# Nanobody substitutions against 6-carboxy-5,6,7,8-tetrahydropterin synthase

Our target is bacterial 6-carboxy-5,6,7,8-tetrahydropterin synthase.

Here is its sequence: MEEIELSKTFGFEAAHFLPNVPEGHKCKRMHGHSFRFAVYLKGEIDPHTGWIMDFGELKSIVKPILDEHLDHYVLNDVPGLENPTSENIAVWLWNQLKPKLPLLDKITLYETCTSSCVYRGPKK

And here is the starting nanobody, numbered sequentially rather than by an antibody scheme: QLQLVESGGGLVQAGGSLRLSCTASGSTIAMGWFRQGPGKEREFVAVITVKAGITYYVDSVKGRFTISRDNAKNTLYLQMNSLKSEDTAVYYCAAISRSDPPEFYWGKGTRVTVSS

Backbone model:
Amino acid sequence: MEEIELSKTFGFEAAHFLPNVPEGHKCKRMHGHSFRFAVYLKGEIDPHTGWIMDFGELKSIVKPILDEHLDHYVLNDVPGLENPTSENIAVWLWNQLKPKLPLLDKITLYETCTSSCVYRGPKK
Amino acid sequence: QLQLVESGGGLVQAGGSLRLSCTASGSTIAMGWFRQGPGKEREFVAVITVKAGITYYVDSVKGRFTISRDNAKNTLYLQMNSLKSEDTAVYYCAAISRSDPPEFYWGKGTRVTVSS
Repeated sequence: MEEIELSKTFGFEAAHFLPNVPEGHKCKRMHGHSFRFAVYLKGEIDPHTGWIMDFGELKSIVKPILDEHLDHYVLNDVPGLENPTSENIAVWLWNQLKPKLPLLDKITLYETCTSSCVYRGPKK
Repeated sequence: QLQLVESGGGLVQAGGSLRLSCTASGSTIAMGWFRQGPGKEREFVAVITVKAGITYYVDSVKGRFTISRDNAKNTLYLQMNSLKSEDTAVYYCAAISRSDPPEFYWGKGTRVTVSS
């Protein structure tokens, strides 16, 4: 009966450039970035454990995806991220995570400490 | 903290070739070349990614310049063929370090002069 939203923040370090911005734009040139994002799950409390998911299990699903594809790579090399805007990274993360996290409700990607984008999955 | 040491610059006649080298002192995730011609701003030339080896070039050098990297020696190369007077510039090695966050570093540059 009780529905809970659970979240955990993750990070990775990567380089990228934005190929489709105007000439002279600072992001046209390759640069390094610390990325942060939050994964939000929504679901009912398991009456035995008292949680909707163990945070350790959540980490064990998310971290390998980061380590294999994103962390300390050039994002433009990742299939589907040839234009790696914050929006496209958020969609990419959703597509990688949703099959493994059926309760995934939204992703918030923080490109800087003052800017972010939120993706809640494809429209129905 | 990452050190980049270029070599291979010099004087060459138009139509000739040169190979630039750059050795990095530490781990990188991308390496590349920029150049600054007389009275111009520094401009992108080429970049290679370390993991996938994917290359990107400015249009003016496509088909003439080849960027490559020797992973074992941590050394970046730029093979410059069919040189034109417009290629005269100081060429700078650049790299993105494997740090947290990744940081951009420049070398000191090597001068290339293409005479007519």

Every structure and outcome we discuss reflects a computational prediction of the interface, not a laboratory measurement.

## Arg98Asn

The Arg98Asn variant is predicted to bind the target worse than the starting design. The binder's Arg98 lies against the target's His72 and hydrogen-bonds to its backbone. With asparagine, the binder has no reliable placement, so we cannot read off new contacts. A reasonable inference is that the shorter side chain lacks the necessary reach.

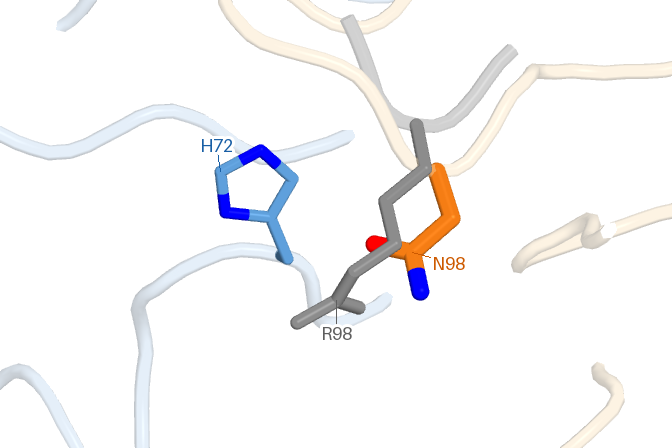
Arg98Asn beside target His72, with the old side chain in gray, the new one in orange and the target's residues in blue. Dashes in these pictures mark polar contacts in a single prediction; the text follows the consensus of the predictions, so the two can differ.

## Ala52Gly

Ala52Gly, compared with the best design so far, produces equivalent predicted binding. The binder's alanine rests against the target's Asp77, whereas glycine only grazes it. That methyl group seems to contribute little, but removing it gains us nothing, so alanine stays.

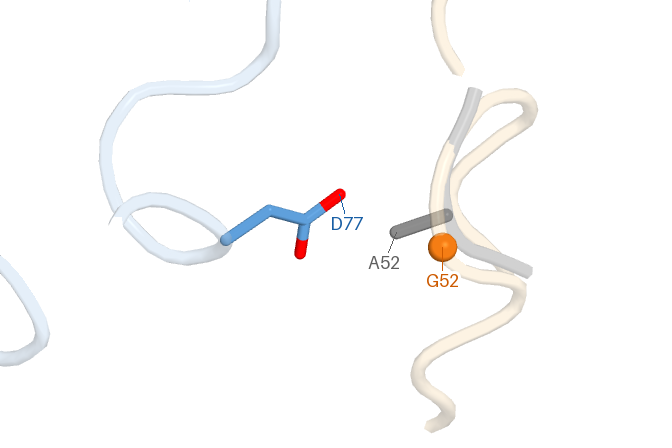
Ala52Gly next to the target's Asp77.

## Thr49Ile + Tyr56Trp

In predicted binding, the Thr49Ile + Tyr56Trp variant is impaired. The binder's Thr49 touches target Val74 and Asp77, hydrogen-bonding to the latter, while Tyr56 leans on target Phe17. The variant's position is uncertain. Isoleucine has no hydroxyl to offer Asp77, and tryptophan needs more room than tyrosine, so either substitution could be responsible.

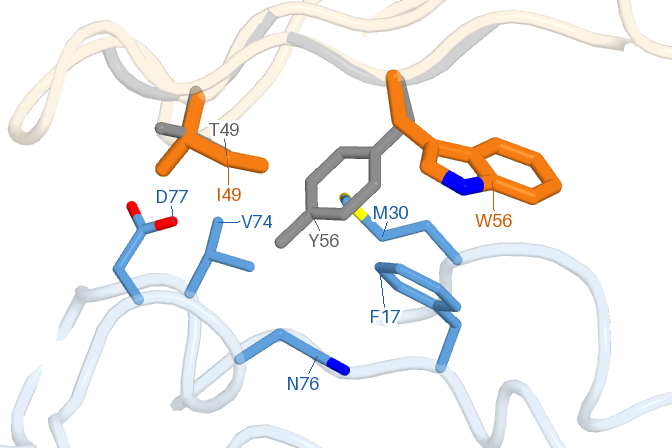
Thr49Ile + Tyr56Trp laid onto the earlier design's pose, near target Phe17, Val74 and Asp77.

## Ala30Phe + Ile96Leu

The Ala30Phe + Ile96Leu variant is expected to bind worse. Both original residues contact the target's Met30, and Ile96 also meets its His31. No dependable arrangement emerges after the change. Adding a large ring and moving a side-chain branch may spoil the fit around that methionine, though we cannot separate the effects.

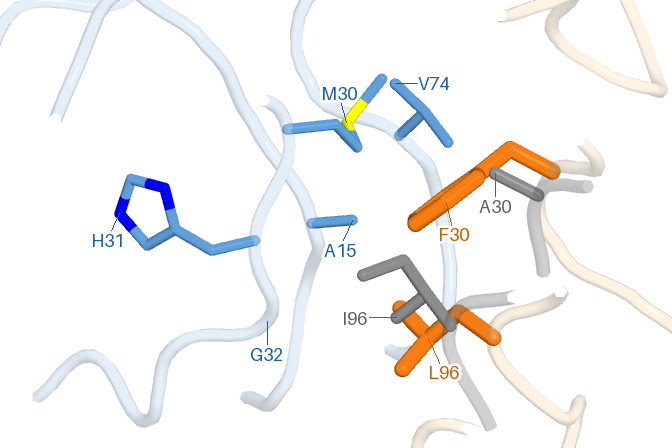
Ala30Phe + Ile96Leu around the target's Ala15, Met30 and His31.

## Ile29Gly

Ile29Gly in the binder produces looser predicted binding. Isoleucine nestles against the target's Ala15 and His72; with glycine, it is unclear where the binder sits. Glycine removes the whole side chain and makes the backbone more flexible, so the loop plausibly loses both packing and shape.

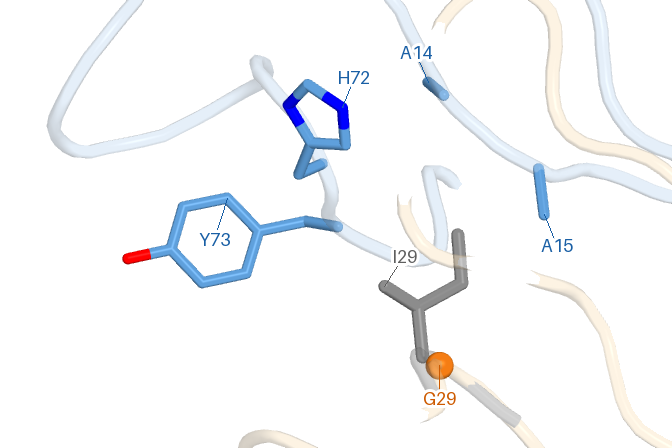
Ile29Gly overlaid on the earlier pose, with target Ala15 and His72.

## Ile96Arg

For the Ile96Arg variant, modelled binding is impaired. Ile96 offers a compact, nonpolar surface to the target's Met30 and His31. The arginine variant yields no trustworthy contacts, but a long, charged side chain is probably hard to accommodate against methionine without a partner for its charge.

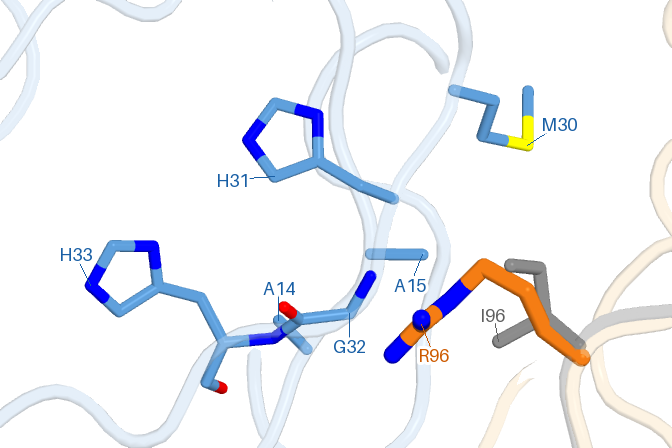
Ile96Arg laid onto the earlier pose, beside target Met30, His31 and Gly32.

## Ile29Tyr + Pro101Arg

The Ile29Tyr + Pro101Arg variant is predicted to bind worse. Beforehand, Ile29 meets target Ala15 and His72, while Pro101 only skims target Glu13, His33 and Ser34. Afterward, the complex is poorly defined. Tyrosine adds bulk, and replacing proline releases a backbone constraint; this pair alone cannot tell us which matters.

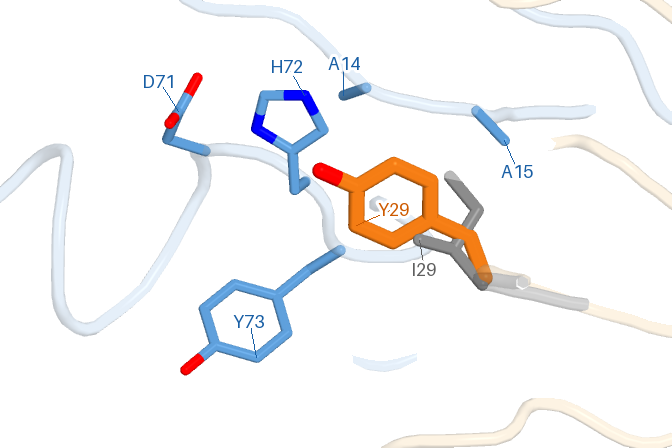
Ile29Tyr from the paired variant, overlaid on the earlier pose near target Ala15 and His72.

## Tyr56Phe + Asp100His

Tyr56Phe + Asp100His produces looser computed binding than the best design so far. Tyr56 contacts target Phe17. Asp100 hydrogen-bonds to target His72, but also sits against the similarly charged Glu13. You might expect histidine to relieve that repulsion, yet the variant cannot be placed with confidence. Losing aspartate's hydrogen bond or tyrosine's hydroxyl might outweigh any relief.

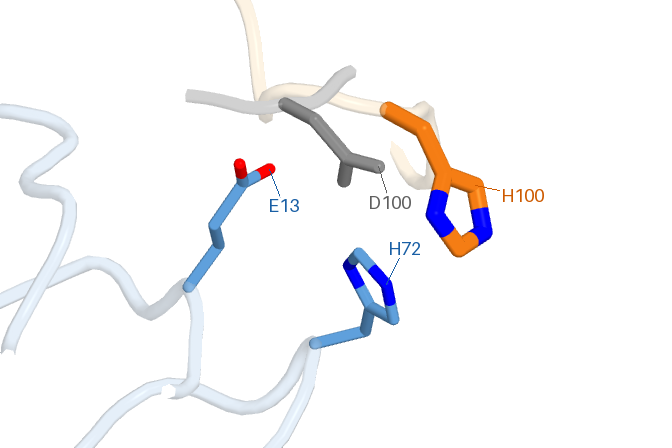
The Asp100His substitution with the target's Glu13 and His72.

## Tyr56Asn

With Tyr56Asn, predicted binding is impaired. The tyrosine ring lies against the target's Phe17, and the asparagine variant has no clear docking position. A small, polar amide is presumably a poorer partner for that nonpolar ring.

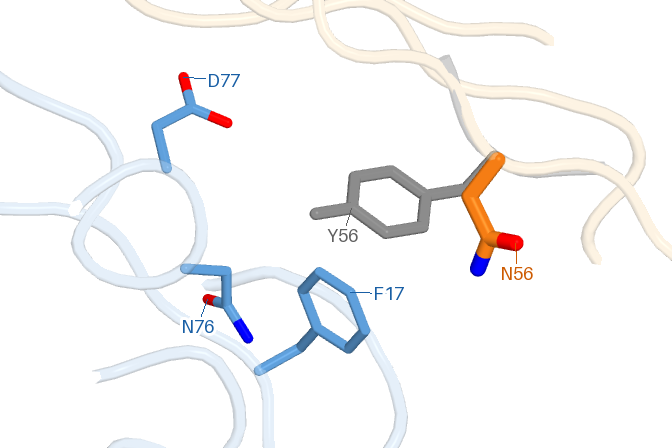
Tyr56Asn superimposed on the earlier pose, near target Phe17, Asn76 and Asp77.

## Ile29Tyr

On its own, Ile29Tyr is expected to make the nanobody bind worse. Isoleucine's contacts with target Ala15 and His72 give way to an uncertain interface, so this substitution is unfavorable even without Pro101Arg. Since glycine also fares worse, the site appears to suit a medium-sized, nonpolar side chain.

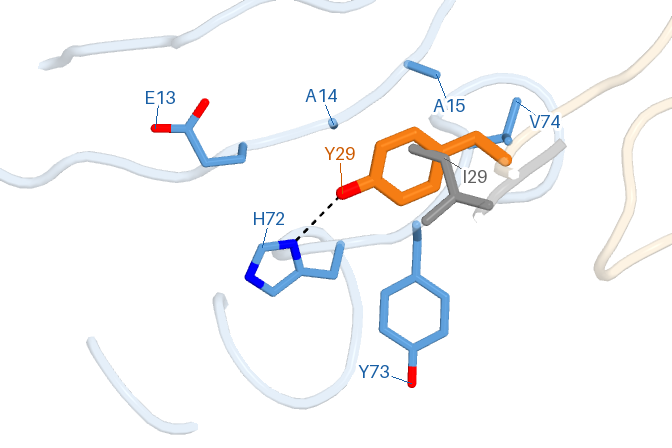
Ile29Tyr among the target's Ala15, His72 and Tyr73.

## Tyr56Leu

Tyr56Leu produces looser modelled binding. Leucine could in principle replace tyrosine against the target's Phe17, but no convincing placement results. Being hydrophobic is apparently not enough here, and shape may matter too. Our best design so far is still the starting one.

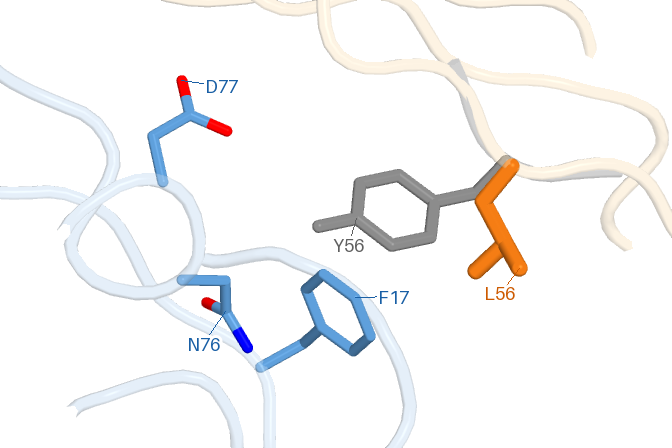
Tyr56Leu laid onto the earlier pose, with target Phe17, Asn76 and Asp77.

## Lys51Arg + Ile54Arg

In predicted binding, the Lys51Arg + Ile54Arg variant is improved. Lys51 rests on the target's Tyr73 and hydrogen-bonds to it. Arg51 keeps that packing, but bonds instead to the backbone of Glu68 and His69, in a target helix. At binder position 54, isoleucine's contact with target Asp77 becomes a light brush of arginine against Asn76, Asp77 and Glu82.

Arginine is a versatile hydrogen-bond donor, and extra positive charge plausibly suits this acidic patch. We cannot credit either substitution alone, and both are carried forward.

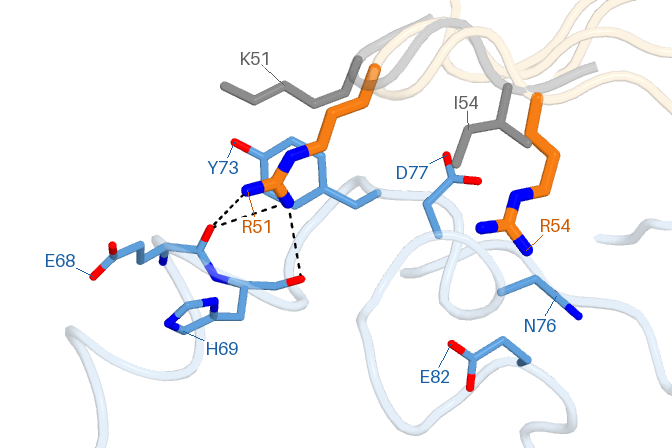
Lys51Arg + Ile54Arg with target Glu68, His69, Tyr73, Asn76, Asp77 and Glu82.

## Ile96Val

The Ile96Val variant is predicted to bind worse than this new best design. There, Ile96 reaches the target's Ala15, Met30 and His31, while valine retains only Met30. Notice how small the change is: one carbon fewer seems to leave the space underfilled. We keep isoleucine.

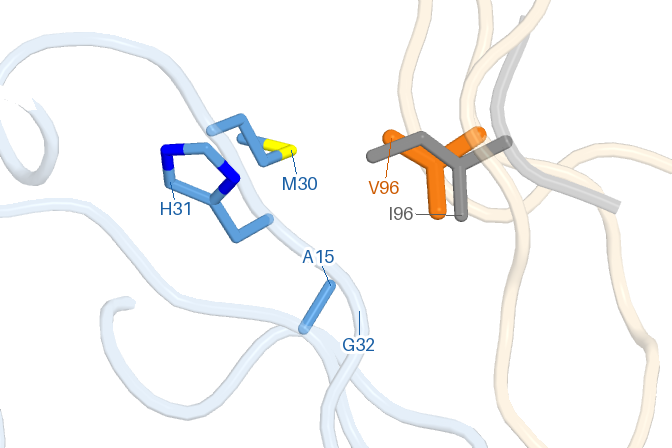
Ile96Val beside the target's Ala15, Met30 and His31.

## Arg51Phe

Arg51Phe produces looser predicted binding, and the binder's position becomes uncertain. Phenylalanine might still lie against the target's Tyr73, but its ring cannot donate arginine's hydrogen bonds to the backbone of Glu68 and His69. That suggests packing alone is insufficient here, and arginine stays.

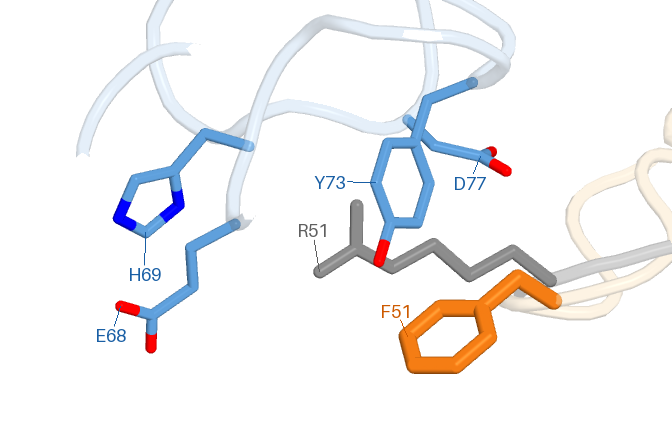
Arg51Phe near target Glu68, His69, Tyr73 and Asp77.

## Thr49Glu

For the Thr49Glu variant, computed binding is severely impaired. Threonine fits against target Val74 and Asp77 and hydrogen-bonds to that aspartate. We have no reliable geometry for glutamate, but it would put a longer, negatively charged side chain beside another negative charge. Repulsion on top of a lost hydrogen bond could explain the large drop.

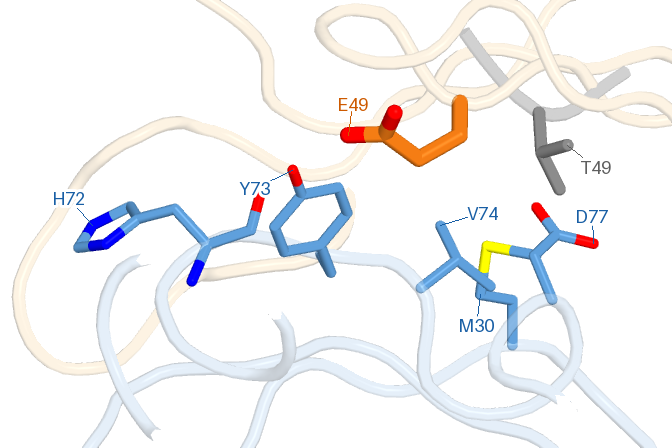
Thr49Glu with the target's Val74 and Asp77.

## Pro102Leu

The Pro102Leu variant is predicted to bind the target better. Proline contacts Glu13, Ala14 and Gly32 on the target's strands; leucine keeps Glu13 and Gly32 and trades Ala14 for His33.

The interface also shifts elsewhere. Binder Ile29 exchanges target Ala15 for Tyr73, and Arg51 gains packing and a hydrogen bond from its own backbone to target Asp77. Meanwhile, binder Phe34 and Val47 lose touch with target Arg29 and Met30, respectively. The benefit may come from leucine's reach or from this wider resettling. Leucine is carried forward.

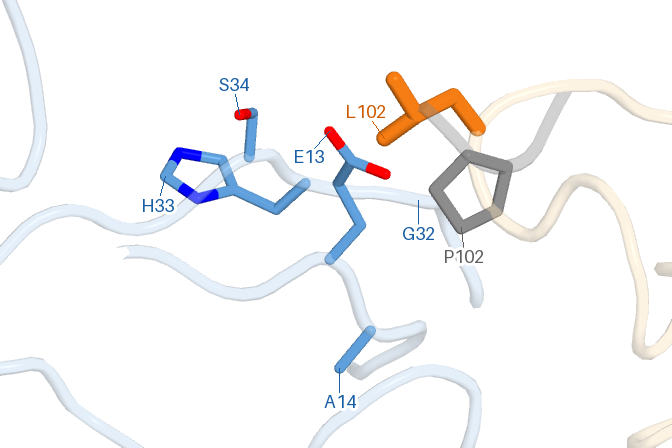
Pro102Leu against target Glu13, Ala14, Gly32 and His33.

## Phe104Trp

Phe104Trp, compared with the best design so far, produces tighter predicted binding. Both rings lie against the target's Met30, but tryptophan also hydrogen-bonds to that residue's backbone. Its ring NH supplies a donor that phenylalanine lacks, which likely explains the gain. We keep tryptophan.

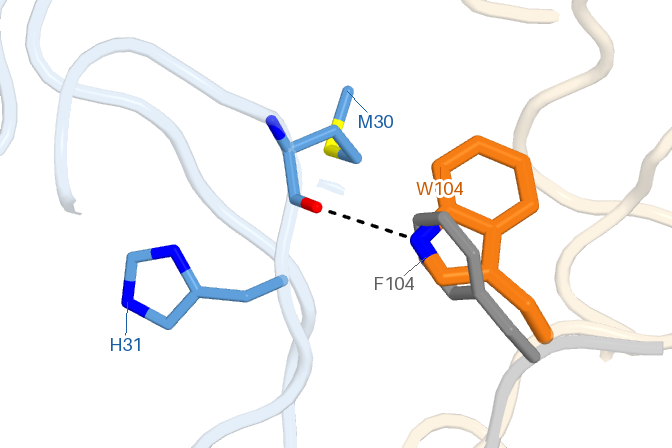
Phe104Trp beside the target's Met30 and His31.

## Ser99His

With Ser99His, expected binding is essentially unchanged. By this stage, the binder's serine makes only glancing contact with the target's His72, and histidine does the same. The larger side chain seems to find nothing more to hold, so serine remains.

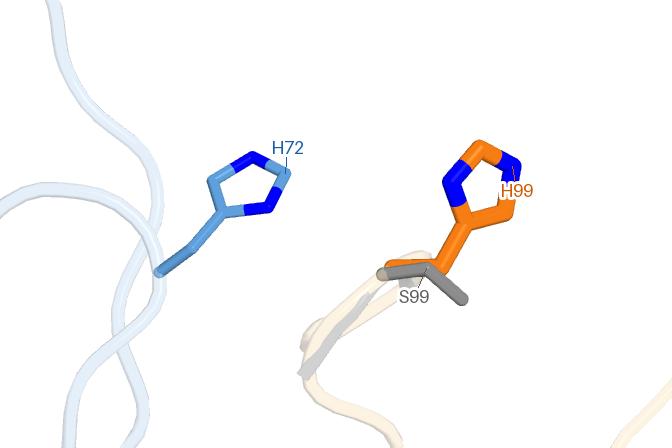
Ser99His near the target's His72.

## Tyr56Pro

The Tyr56Pro variant is predicted to bind better, and proline is kept. Both residues rest against the target's Phe17, so the contacts alone do not explain the gain. Perhaps proline's compact ring fits that aromatic surface, or steadies the backbone, in a way that leucine and asparagine cannot.

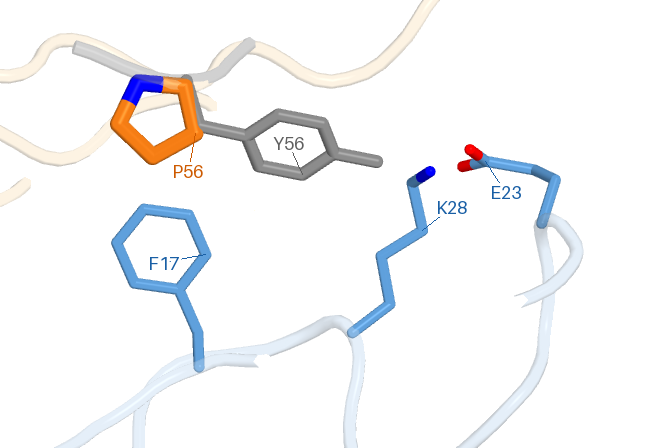
Tyr56Pro with target Phe17, Glu23 and Lys28.

## Lys51Arg + Ile54Arg + Tyr56Pro + Pro102Leu + Phe104Trp

Together, these substitutions give the highest-ranked design of the series. It is predicted to bind far better than the start, and its interface is modelled with confidence.

Here is its sequence: QLQLVESGGGLVQAGGSLRLSCTASGSTIAMGWFRQGPGKEREFVAVITVRAGRTPYVDSVKGRFTISRDNAKNTLYLQMNSLKSEDTAVYYCAAISRSDPLEWYWGKGTRVTVSS

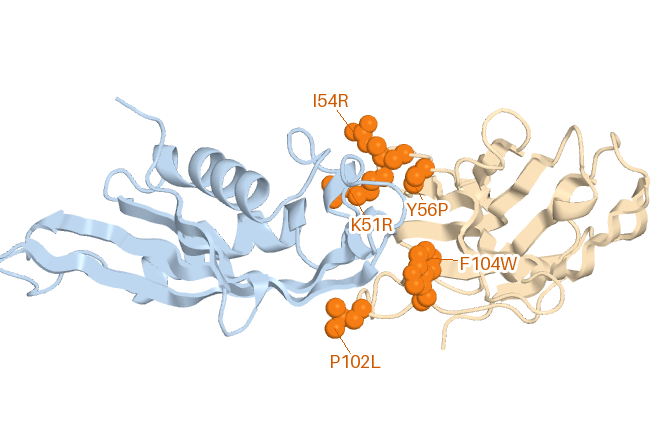
The whole final complex, with the target in pale blue, the binder in pale orange and side chains that differ from the start as orange spheres.

So what does this target want from a binder? Around its Asp77, the predictions favor hydrogen-bond donors and positive charge. The binder's small, polar Thr49 bonds to that aspartate, as do the backbones of Arg51 and Ala52. In the final model, Arg51 lies against target Tyr73 without its earlier bonds to Glu68 and His69. Arg54 bonds to the backbone of target Asn76 and forms a salt bridge with Glu82.

Around the target's His72 and Tyr73, the predictions favor a medium-sized hydrophobic residue, Ile29, and the long, hydrogen-bonding Arg98. Target Met30 is surrounded by the binder's Ala30, Val47, Ile96 and Trp104, with isoleucine preferred for its fit and tryptophan apparently for its added hydrogen bond. Proline is the favored residue tried at binder position 56, facing target Phe17, and leucine is preferred at 102, against the target's strands. Binder positions 52 and 99 tolerate the substitutions tried.

The predictions argue against glycine or tyrosine at binder position 29, phenylalanine at 51, asparagine or leucine at 56, valine or arginine at 96, and asparagine at 98. Above all, they disfavor acidic glutamate at 49, right beside the target's Asp77.